The starting design was a 124-residue nanobody directed against a putative pterin-4-alpha-carbinolamine dehydratase from the Parcubacteria group. All structures and binding outcomes described here came from computation, and none was measured.

Target sequence: MRKAEIVYTVAMAKHCIPCEISAASMLAKEISFRLPALPGWRAENNHHLIKDFKFSDFKSALEFVNKVGSLAEEEGHHPDIELAWGKVTIKLFTHSISGLSENDFLMAEFIEALANKN

Starting nanobody: QVQLVESGGGLVQAGGSLRLSCAASRRTSIFLTMAWFRQAPGKEREFVAKISFTGRTITYGDSVKGRFTISRDNAEYLVYLQMDSLKPEDTAVYYCAAADQIVSSTAAESFDYWGQGTQVTVSS

Folding the sequences together gives this model.
Amino acid sequence: MRKAEIVYTVAMAKHCIPCEISAASMLAKEISFRLPALPGWRAENNHHLIKDFKFSDFKSALEFVNKVGSLAEEEGHHPDIELAWGKVTIKLFTHSISGLSENDFLMAEFIEALANKN
Amino acid sequence: QVQLVESGGGLVQAGGSLRLSCAASRRTSIFLTMAWFRQAPGKEREFVAKISFTGRTITYGDSVKGRFTISRDNAEYLVYLQMDSLKPEDTAVYYCAAADQIVSSTAAESFDYWGQGTQVTVSS
């Protein structure tokens, strides 16, 4: 398992970390570079990521919210969530730096995996 | 609709290694917790390992700690169990299990989806 185990560990290694280690917010150039990998997300004023997720009914939207909540609790990085009938709006930013960090992009990627056909 | 399918079981000599894989056949979302359980003849189903969606939280049963490694590949929708230093007492049917939530418990009742199992036999 030696080499193969190392490969698997790297594939699962990225996680949210406390922002004290990286105090500076992400610059506009880096945000523009990363955003295309997150279809349907936008960055407002280089301050937060936002996306609307659509669902067929309220039950499906609520199930998505509960999964996002569980993910956020485990990762220690929490989005603002708006739940409406058939729609969930997710907003991500890092309060301690008043802007975007690696954590916001990681959470957006995790949330995309929860929302999509896997 | 969703089926978990285990593979990689077989016969191996004591001290050897096997790697089990588990794939979901058709799914609309990824499971938040994946786990392995095992059951030897005449015994209760035993917790082996679990891993959260992100891999941040991993738990092992006491009898396999240090010898078994659980991992997952979300890009390929796979979960693995690497079993090293195998012993005859590891002989069992190994089951993949899953839940749509982060599961803090090691109880089988906390998991809603189950595979059919793959036999692992460790000869002395």

Residues were numbered sequentially along each chain, without an antibody numbering scheme. The nanobody sat against a largely helical surface. In CDR1, Ser29 hydrogen-bonded to target Lys67, and Leu32 lay against Lys67 and Leu114. In CDR2, Phe53 covered a hydrophobic patch, while Ser52, Thr54, Arg56 and Thr57 made polar contacts around target His15, Cys16, Glu74 and Glu75. In CDR3, Asp100 formed a salt bridge with target Lys67, and Ile102 rested on Ser70. This design was the first baseline, the best design so far, on which variants were built and judged.

The first mutation was Phe53→Ile in CDR2, where the ring had rested on target Leu71, Phe110, Ala113 and Leu114. Predicted binding worsened. The variant could not be placed with confidence, suggesting that a smaller, branched side chain covered this patch less well.

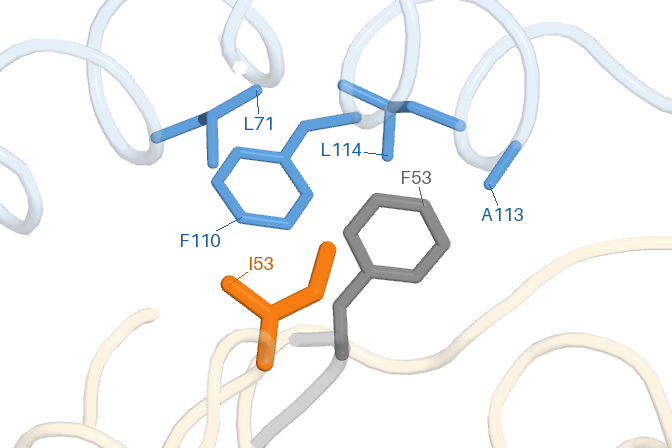
Phe53→Ile beside target Leu71, Phe110, Ala113 and Leu114, with the old side chain gray, the new one orange and target residues blue. Each close-up shows one of several predicted models, with close polar atoms joined by dashes; a bond that most other predictions lack is treated as absent in the text.

Gln101→Leu changed a CDR3 residue that had no steady contact with the target. As a result, computed affinity rose sharply, and this variant became the baseline. Leu101 settled against target Asn66, Lys67 and Ser70, probably burying the hydrocarbon stretch of the lysine. The pose shifted: binder Ile30 and Ile102 gained backbone hydrogen bonds to target Lys67 and Ser70 respectively, while binder Phe53 left Leu71.

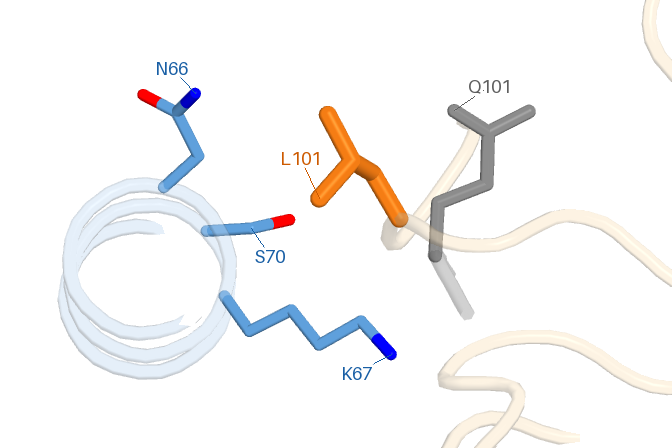
Gln101→Leu beside target Asn66, Lys67 and Ser70.

Leu32→Tyr/Thr57→Leu/Ile102→Leu altered all three loops. Leu32 had touched target Lys67, Thr57 had hydrogen-bonded to Glu74, and Ile102 had contacted Ser70 and Glu74. The prediction was a large regression from the baseline. No reliable pose emerged, and no single mutation could be blamed.

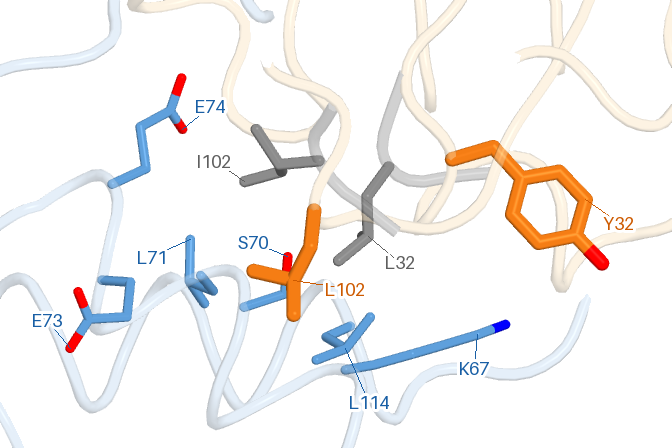
Leu32→Tyr and Ile102→Leu laid onto the earlier pose, near target Lys67, Ser70, Leu71, Glu74 and Leu114.

Ile30→Thr/Leu32→Tyr/Ile102→Leu paired two of those mutations with one at Ile30, which had bonded to target Lys67 through its backbone and leaned on Leu114. The modelled verdict was an improved binder, and all three were carried forward. Tyr32 spread across target Ser70, Leu71, Glu74 and Leu114 and hydrogen-bonded to Glu74, while Thr30 and Leu102 kept their backbone bonds. The tyrosine seemed suited to this mixed polar and nonpolar surface, although credit could not yet be divided.

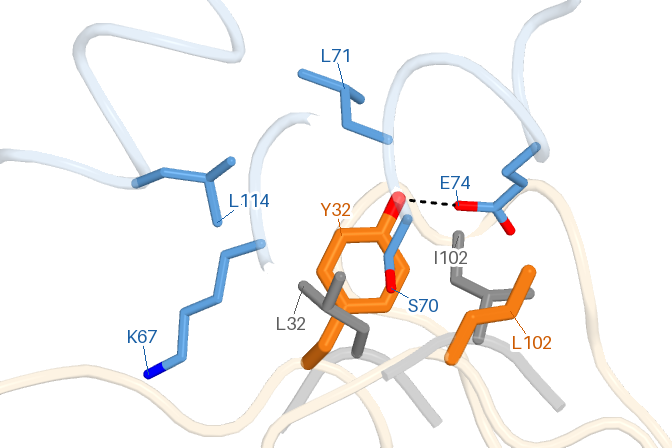
Leu32→Tyr and Ile102→Leu with target Lys67, Ser70, Leu71, Glu74 and Leu114.

Tyr32→Asn put a small amide in place of the ring spanning those four target residues. Predicted binding became much worse. Asn32 hydrogen-bonded to target Ser70 and Glu74, but the packing was gone, and in the shifted pose binder Thr57 lost its bonds to Glu74. Hydrogen bonding alone apparently could not replace the ring.

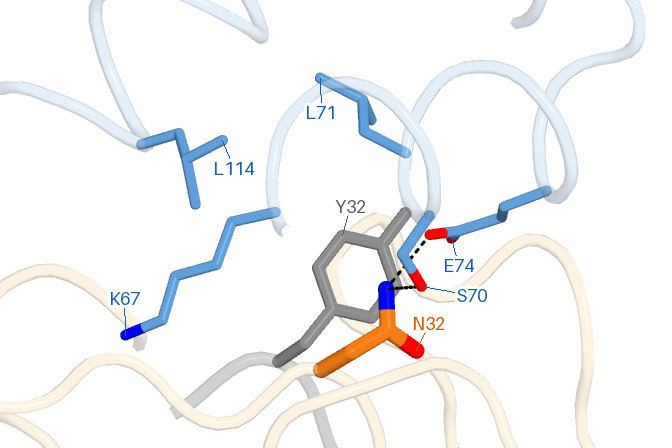
Tyr32→Asn with target Lys67, Ser70, Leu71, Glu74 and Leu114.

Tyr32→Glu introduced an acid where the tyrosine had hydrogen-bonded to target Glu74. Expected affinity fell steeply, and the placement became uncertain. A carboxylate would plausibly repel Glu74 and sit poorly against the target's leucines.

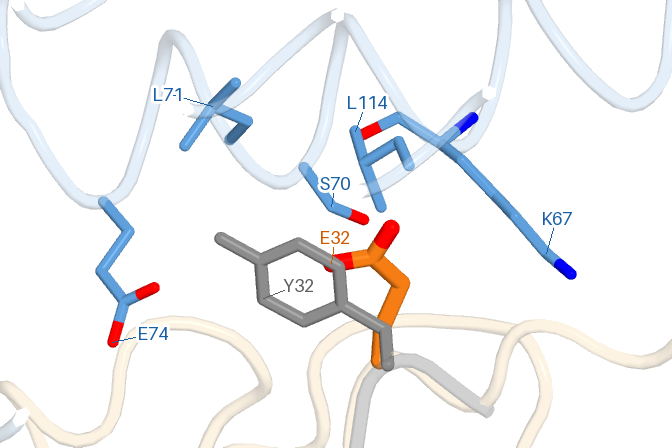
Tyr32→Glu laid onto the earlier pose, near target Ser70, Leu71, Glu74 and Leu114.

In Arg27→Tyr/Ser52→Asn/Leu101→Gly, the original arginine had grazed target Lys117 and Asn118, the serine had hydrogen-bonded to Glu74, and the leucine had covered Asn66 and Lys67. The variant was predicted to fall far behind the baseline. Tyr27 found no steady partner, Asn52 kept the bond to Glu74, and Gly101 only brushed Ser70. Losing the leucine's packing was a likely cause, though it was not isolated.

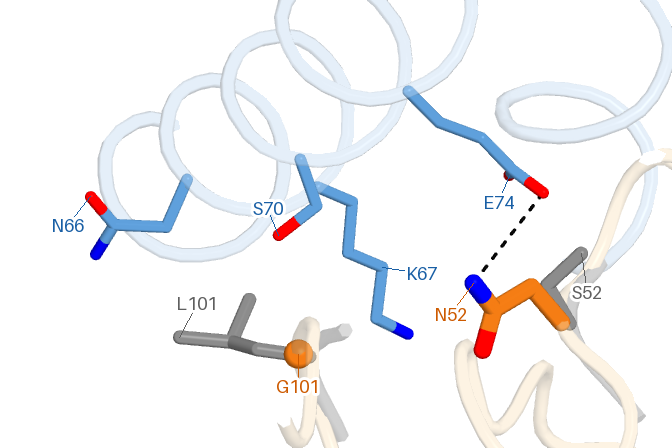
Leu101→Gly and Ser52→Asn with target Asn66, Lys67, Ser70 and Glu74.

Leu102→Thr replaced a CDR3 residue that lay against target Ser70 and Glu74 and bonded to Ser70 through its backbone. The computed verdict was an impaired binder. Thr102 hydrogen-bonded to Ser70 but lost the packing, and binder Tyr32 left target Leu114 as the pose moved. Nonpolar bulk seemed more useful here than a hydroxyl.

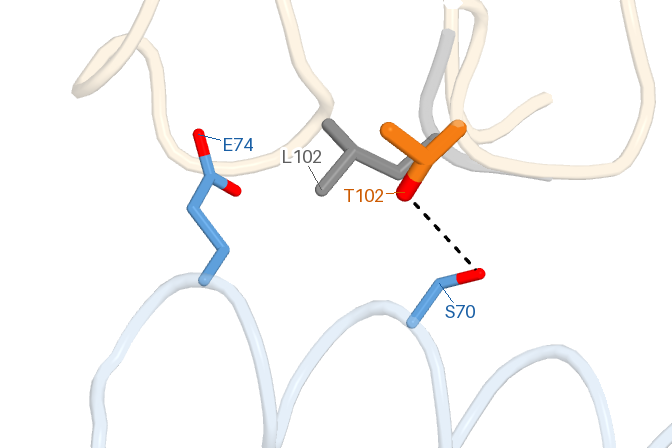
Leu102→Thr beside target Ser70 and Glu74.

Next came Thr30→Glu/Ser52→Asp/Ile58→Met/Leu102→Phe. Thr30 had bonded to target Lys67, Ser52 to Glu74 and Leu102 to Ser70, while Ile58 had no steady contact. Modelled binding worsened greatly, with no dependable pose. An aspartate beside target Glu74 or crowding by the phenylalanine could have been responsible, but neither was tested alone.

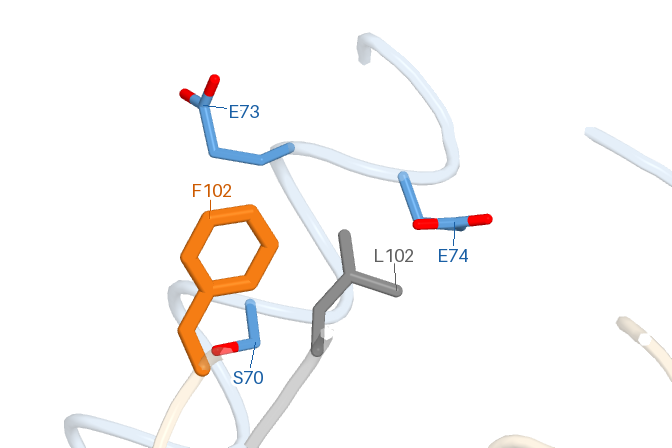
Leu102→Phe near target Ser70, Glu73 and Glu74.

Tyr32→Leu restored the starting residue in place of the ring on target Ser70, Leu71, Glu74 and Leu114. Predicted affinity decreased sharply. The pose shifted, and Leu32 touched only target Lys67. This single reversion showed that the baseline depended on the tyrosine, and implied that hydrophobicity alone was insufficient.

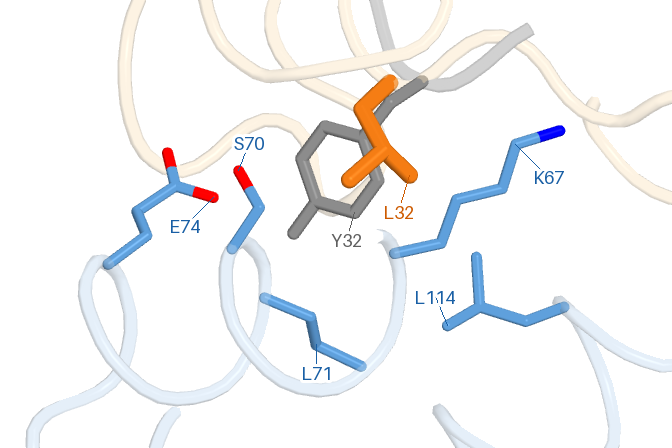
Tyr32→Leu with target Lys67, Ser70, Leu71, Glu74 and Leu114.

Ser52→Gly/Arg56→Lys/Thr57→Leu/Ala107→Pro mainly altered CDR2. Ser52 and Thr57 had hydrogen-bonded to target Glu74, Arg56 had touched His15, Cys16 and Glu74 and formed a salt bridge with Glu75, and Ala107 had no steady contact. The prediction was an improvement on the baseline, and all four mutations were kept.

In the shifted pose, binder Phe53, Thr54 and Lys56 gained backbone hydrogen bonds to target Glu74, and Leu57 lay against it. Lys56 kept most of the arginine's contacts, although its salt bridge and that of binder Asp100 were lost. Pro107 remained without a steady partner. Glycine may have made room for the loop to close around Glu74, which might also explain why Leu57 was tolerated here, but the gain belonged to the set.

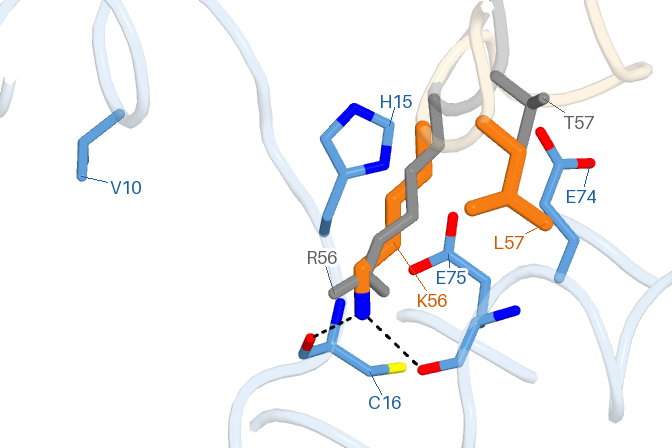
Arg56→Lys and Thr57→Leu with target His15, Cys16, Glu74 and Glu75.

Thr30→Ser removed a methyl group from a residue whose backbone bonded to target Lys67. The modelled verdict was a roughly equivalent binder, so Thr30 stayed. Ser30 made the same bond, and binder Asp100 gained a backbone bond to Lys67. The methyl apparently mattered little.

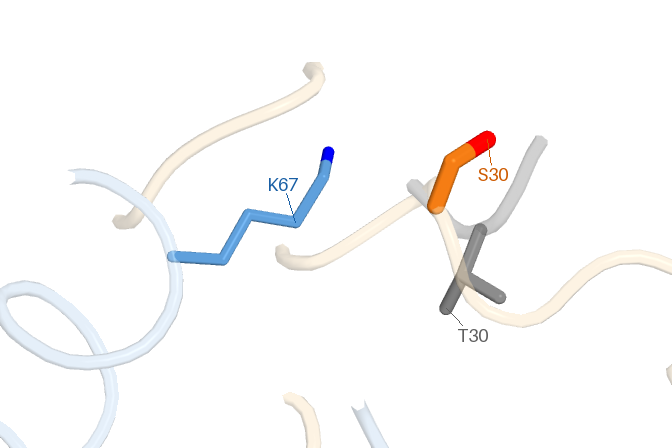
Thr30→Ser beside target Lys67.

Lys56→Thr shortened a side chain that lay along target His15, Glu74 and Glu75 and reached the backbone of Cys16 and Glu75. Predicted binding worsened. Thr56 hydrogen-bonded to His15 and Glu75, but lost the Cys16 bond and the packing on Glu75. Length and positive charge probably both helped at this acidic site.

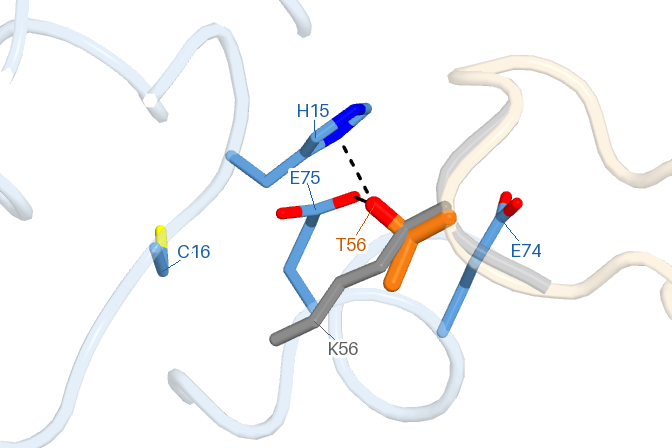
Lys56→Thr with target His15, Cys16, Glu74 and Glu75.

Phe53→Ser removed the ring on target Ala113 and Leu114, at a position whose backbone also bonded to Glu74. Computed affinity dropped steeply, and no convincing pose was found. Serine could in principle have made the backbone bond, so this result, like the earlier one with isoleucine, pointed to a need for a large nonpolar surface.

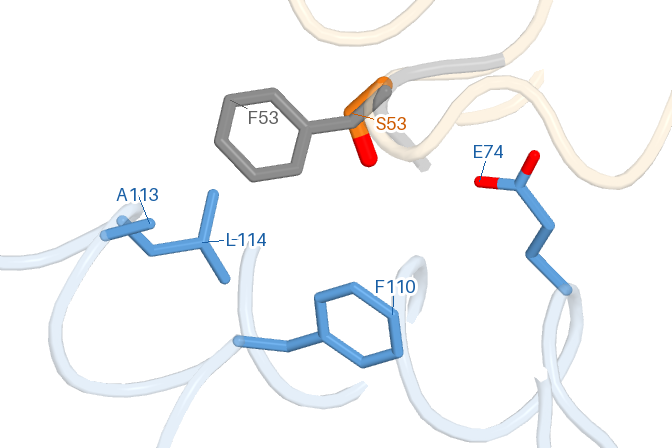
Phe53→Ser laid onto the earlier pose, near target Glu74, Phe110, Ala113 and Leu114.

Tyr32→His/Leu57→Met/Leu101→Gly again changed all three loops. Tyr32 had occupied its usual site, now also bonding to the backbone of target Ser70 and Leu71, while Leu57 had contacted Glu74 and Leu101 had covered Asn66 and Lys67. A large regression from the baseline was predicted. Met57 matched the leucine's contacts, but His32 missed Leu114 and those backbone bonds, and Gly101 scarcely reached the target. Either of the last two mutations could have driven the loss.

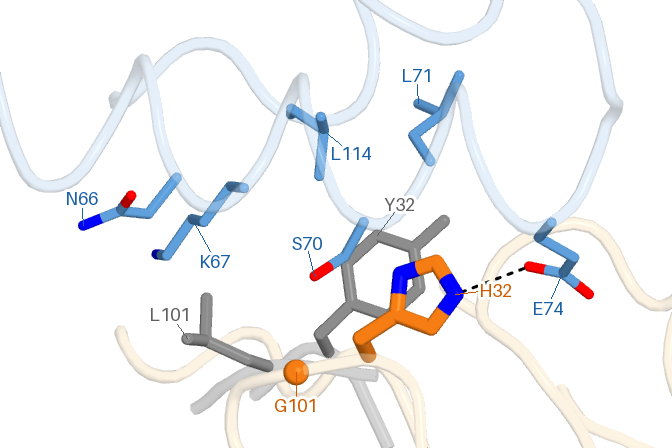
Tyr32→His and Leu101→Gly with target Asn66, Lys67, Ser70, Leu71, Glu74 and Leu114.

Tyr32→Leu/Leu57→Ile/Leu101→Trp started from the same three residues and contacts. The computed verdict was a greatly impaired binder. Ile57 and Trp101 retained their predecessors' partners, while Leu32 touched target Lys67, Ser70, Leu71 and Leu114 without any hydrogen bond. Given the earlier reversion, losing the tyrosine was the likeliest cause, and the tryptophan's own effect remained unknown.

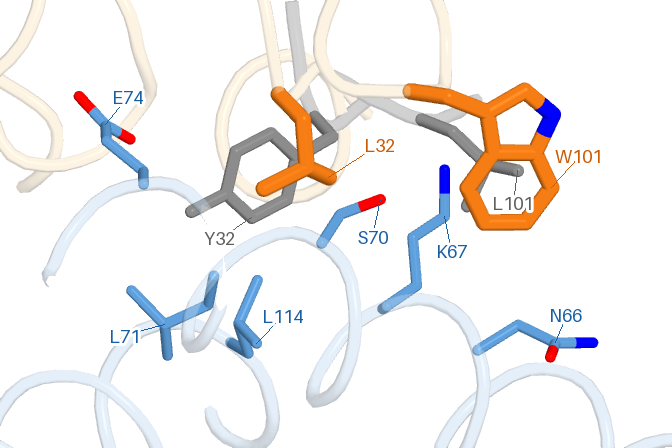
Tyr32→Leu and Leu101→Trp with target Asn66, Lys67, Ser70, Leu71, Glu74 and Leu114.

Tyr32→Lys placed a positive charge where the tyrosine had packed and hydrogen-bonded around target Ser70, Leu71 and Glu74. Predicted binding worsened markedly, and the variant had no well-defined pose. Any attraction to Glu74 apparently failed to make up for the missing ring and hydroxyl.

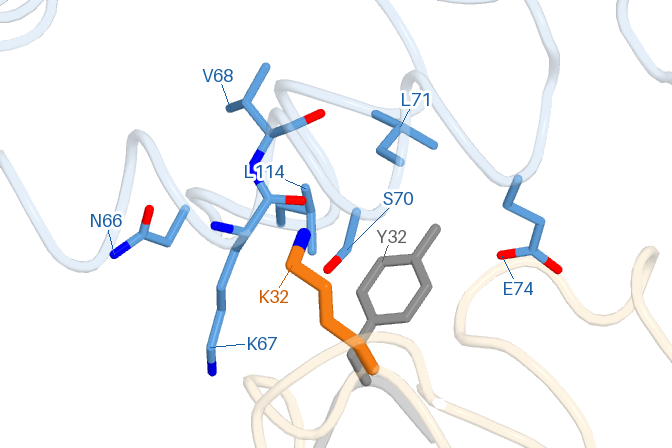
Tyr32→Lys laid onto the earlier pose, near target Lys67, Ser70, Leu71, Glu74 and Leu114.

The best design overall carried Ile30→Thr/Leu32→Tyr/Ser52→Gly/Arg56→Lys/Thr57→Leu/Gln101→Leu/Ile102→Leu/Ala107→Pro. It was predicted to bind far better than the starting nanobody, with a confidently modelled interface.

Final nanobody: QVQLVESGGGLVQAGGSLRLSCAASRRTSTFYTMAWFRQAPGKEREFVAKIGFTGKLITYGDSVKGRFTISRDNAEYLVYLQMDSLKPEDTAVYYCAAADLLVSSTPAESFDYWGQGTQVTVSS

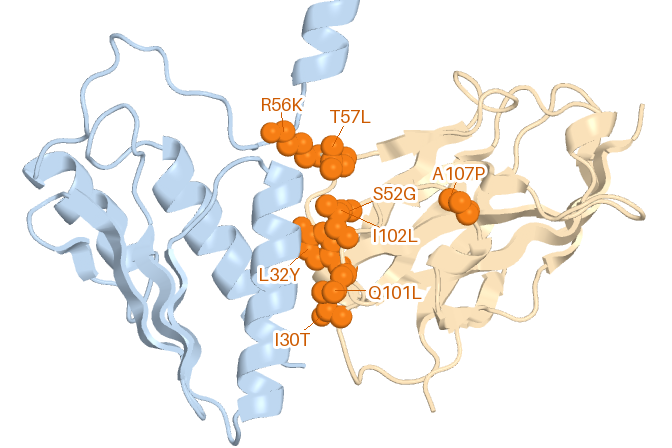
The final complex, with the target pale blue, the binder pale orange and the side chains that differ from the start as orange spheres.

The predictions favored a binder that covered the target's helical surface with nonpolar side chains while surrounding Glu74 with hydrogen bonds. At binder position 32 they favored tyrosine, whose ring and hydroxyl together served target Ser70, Leu71, Glu74 and Leu114. They also favored phenylalanine at 53 over target Ala113 and Leu114, leucine at 101 against Asn66 and Lys67, and leucine at 102 against Ser70, Glu73 and Glu74. The backbone of binder residues 53 to 57 held Glu74, with glycine at 52 and a long, basic side chain at 56 reaching toward target His15, Cys16 and Glu75. Position 30 accepted threonine or serine.

The changes to avoid, by these predictions, were aliphatic, small polar or charged replacements for Tyr32, smaller side chains at 53, and threonine at 56 or 102. Glycine at 101 and an acid at 52 were also suspect, although they appeared only alongside other mutations.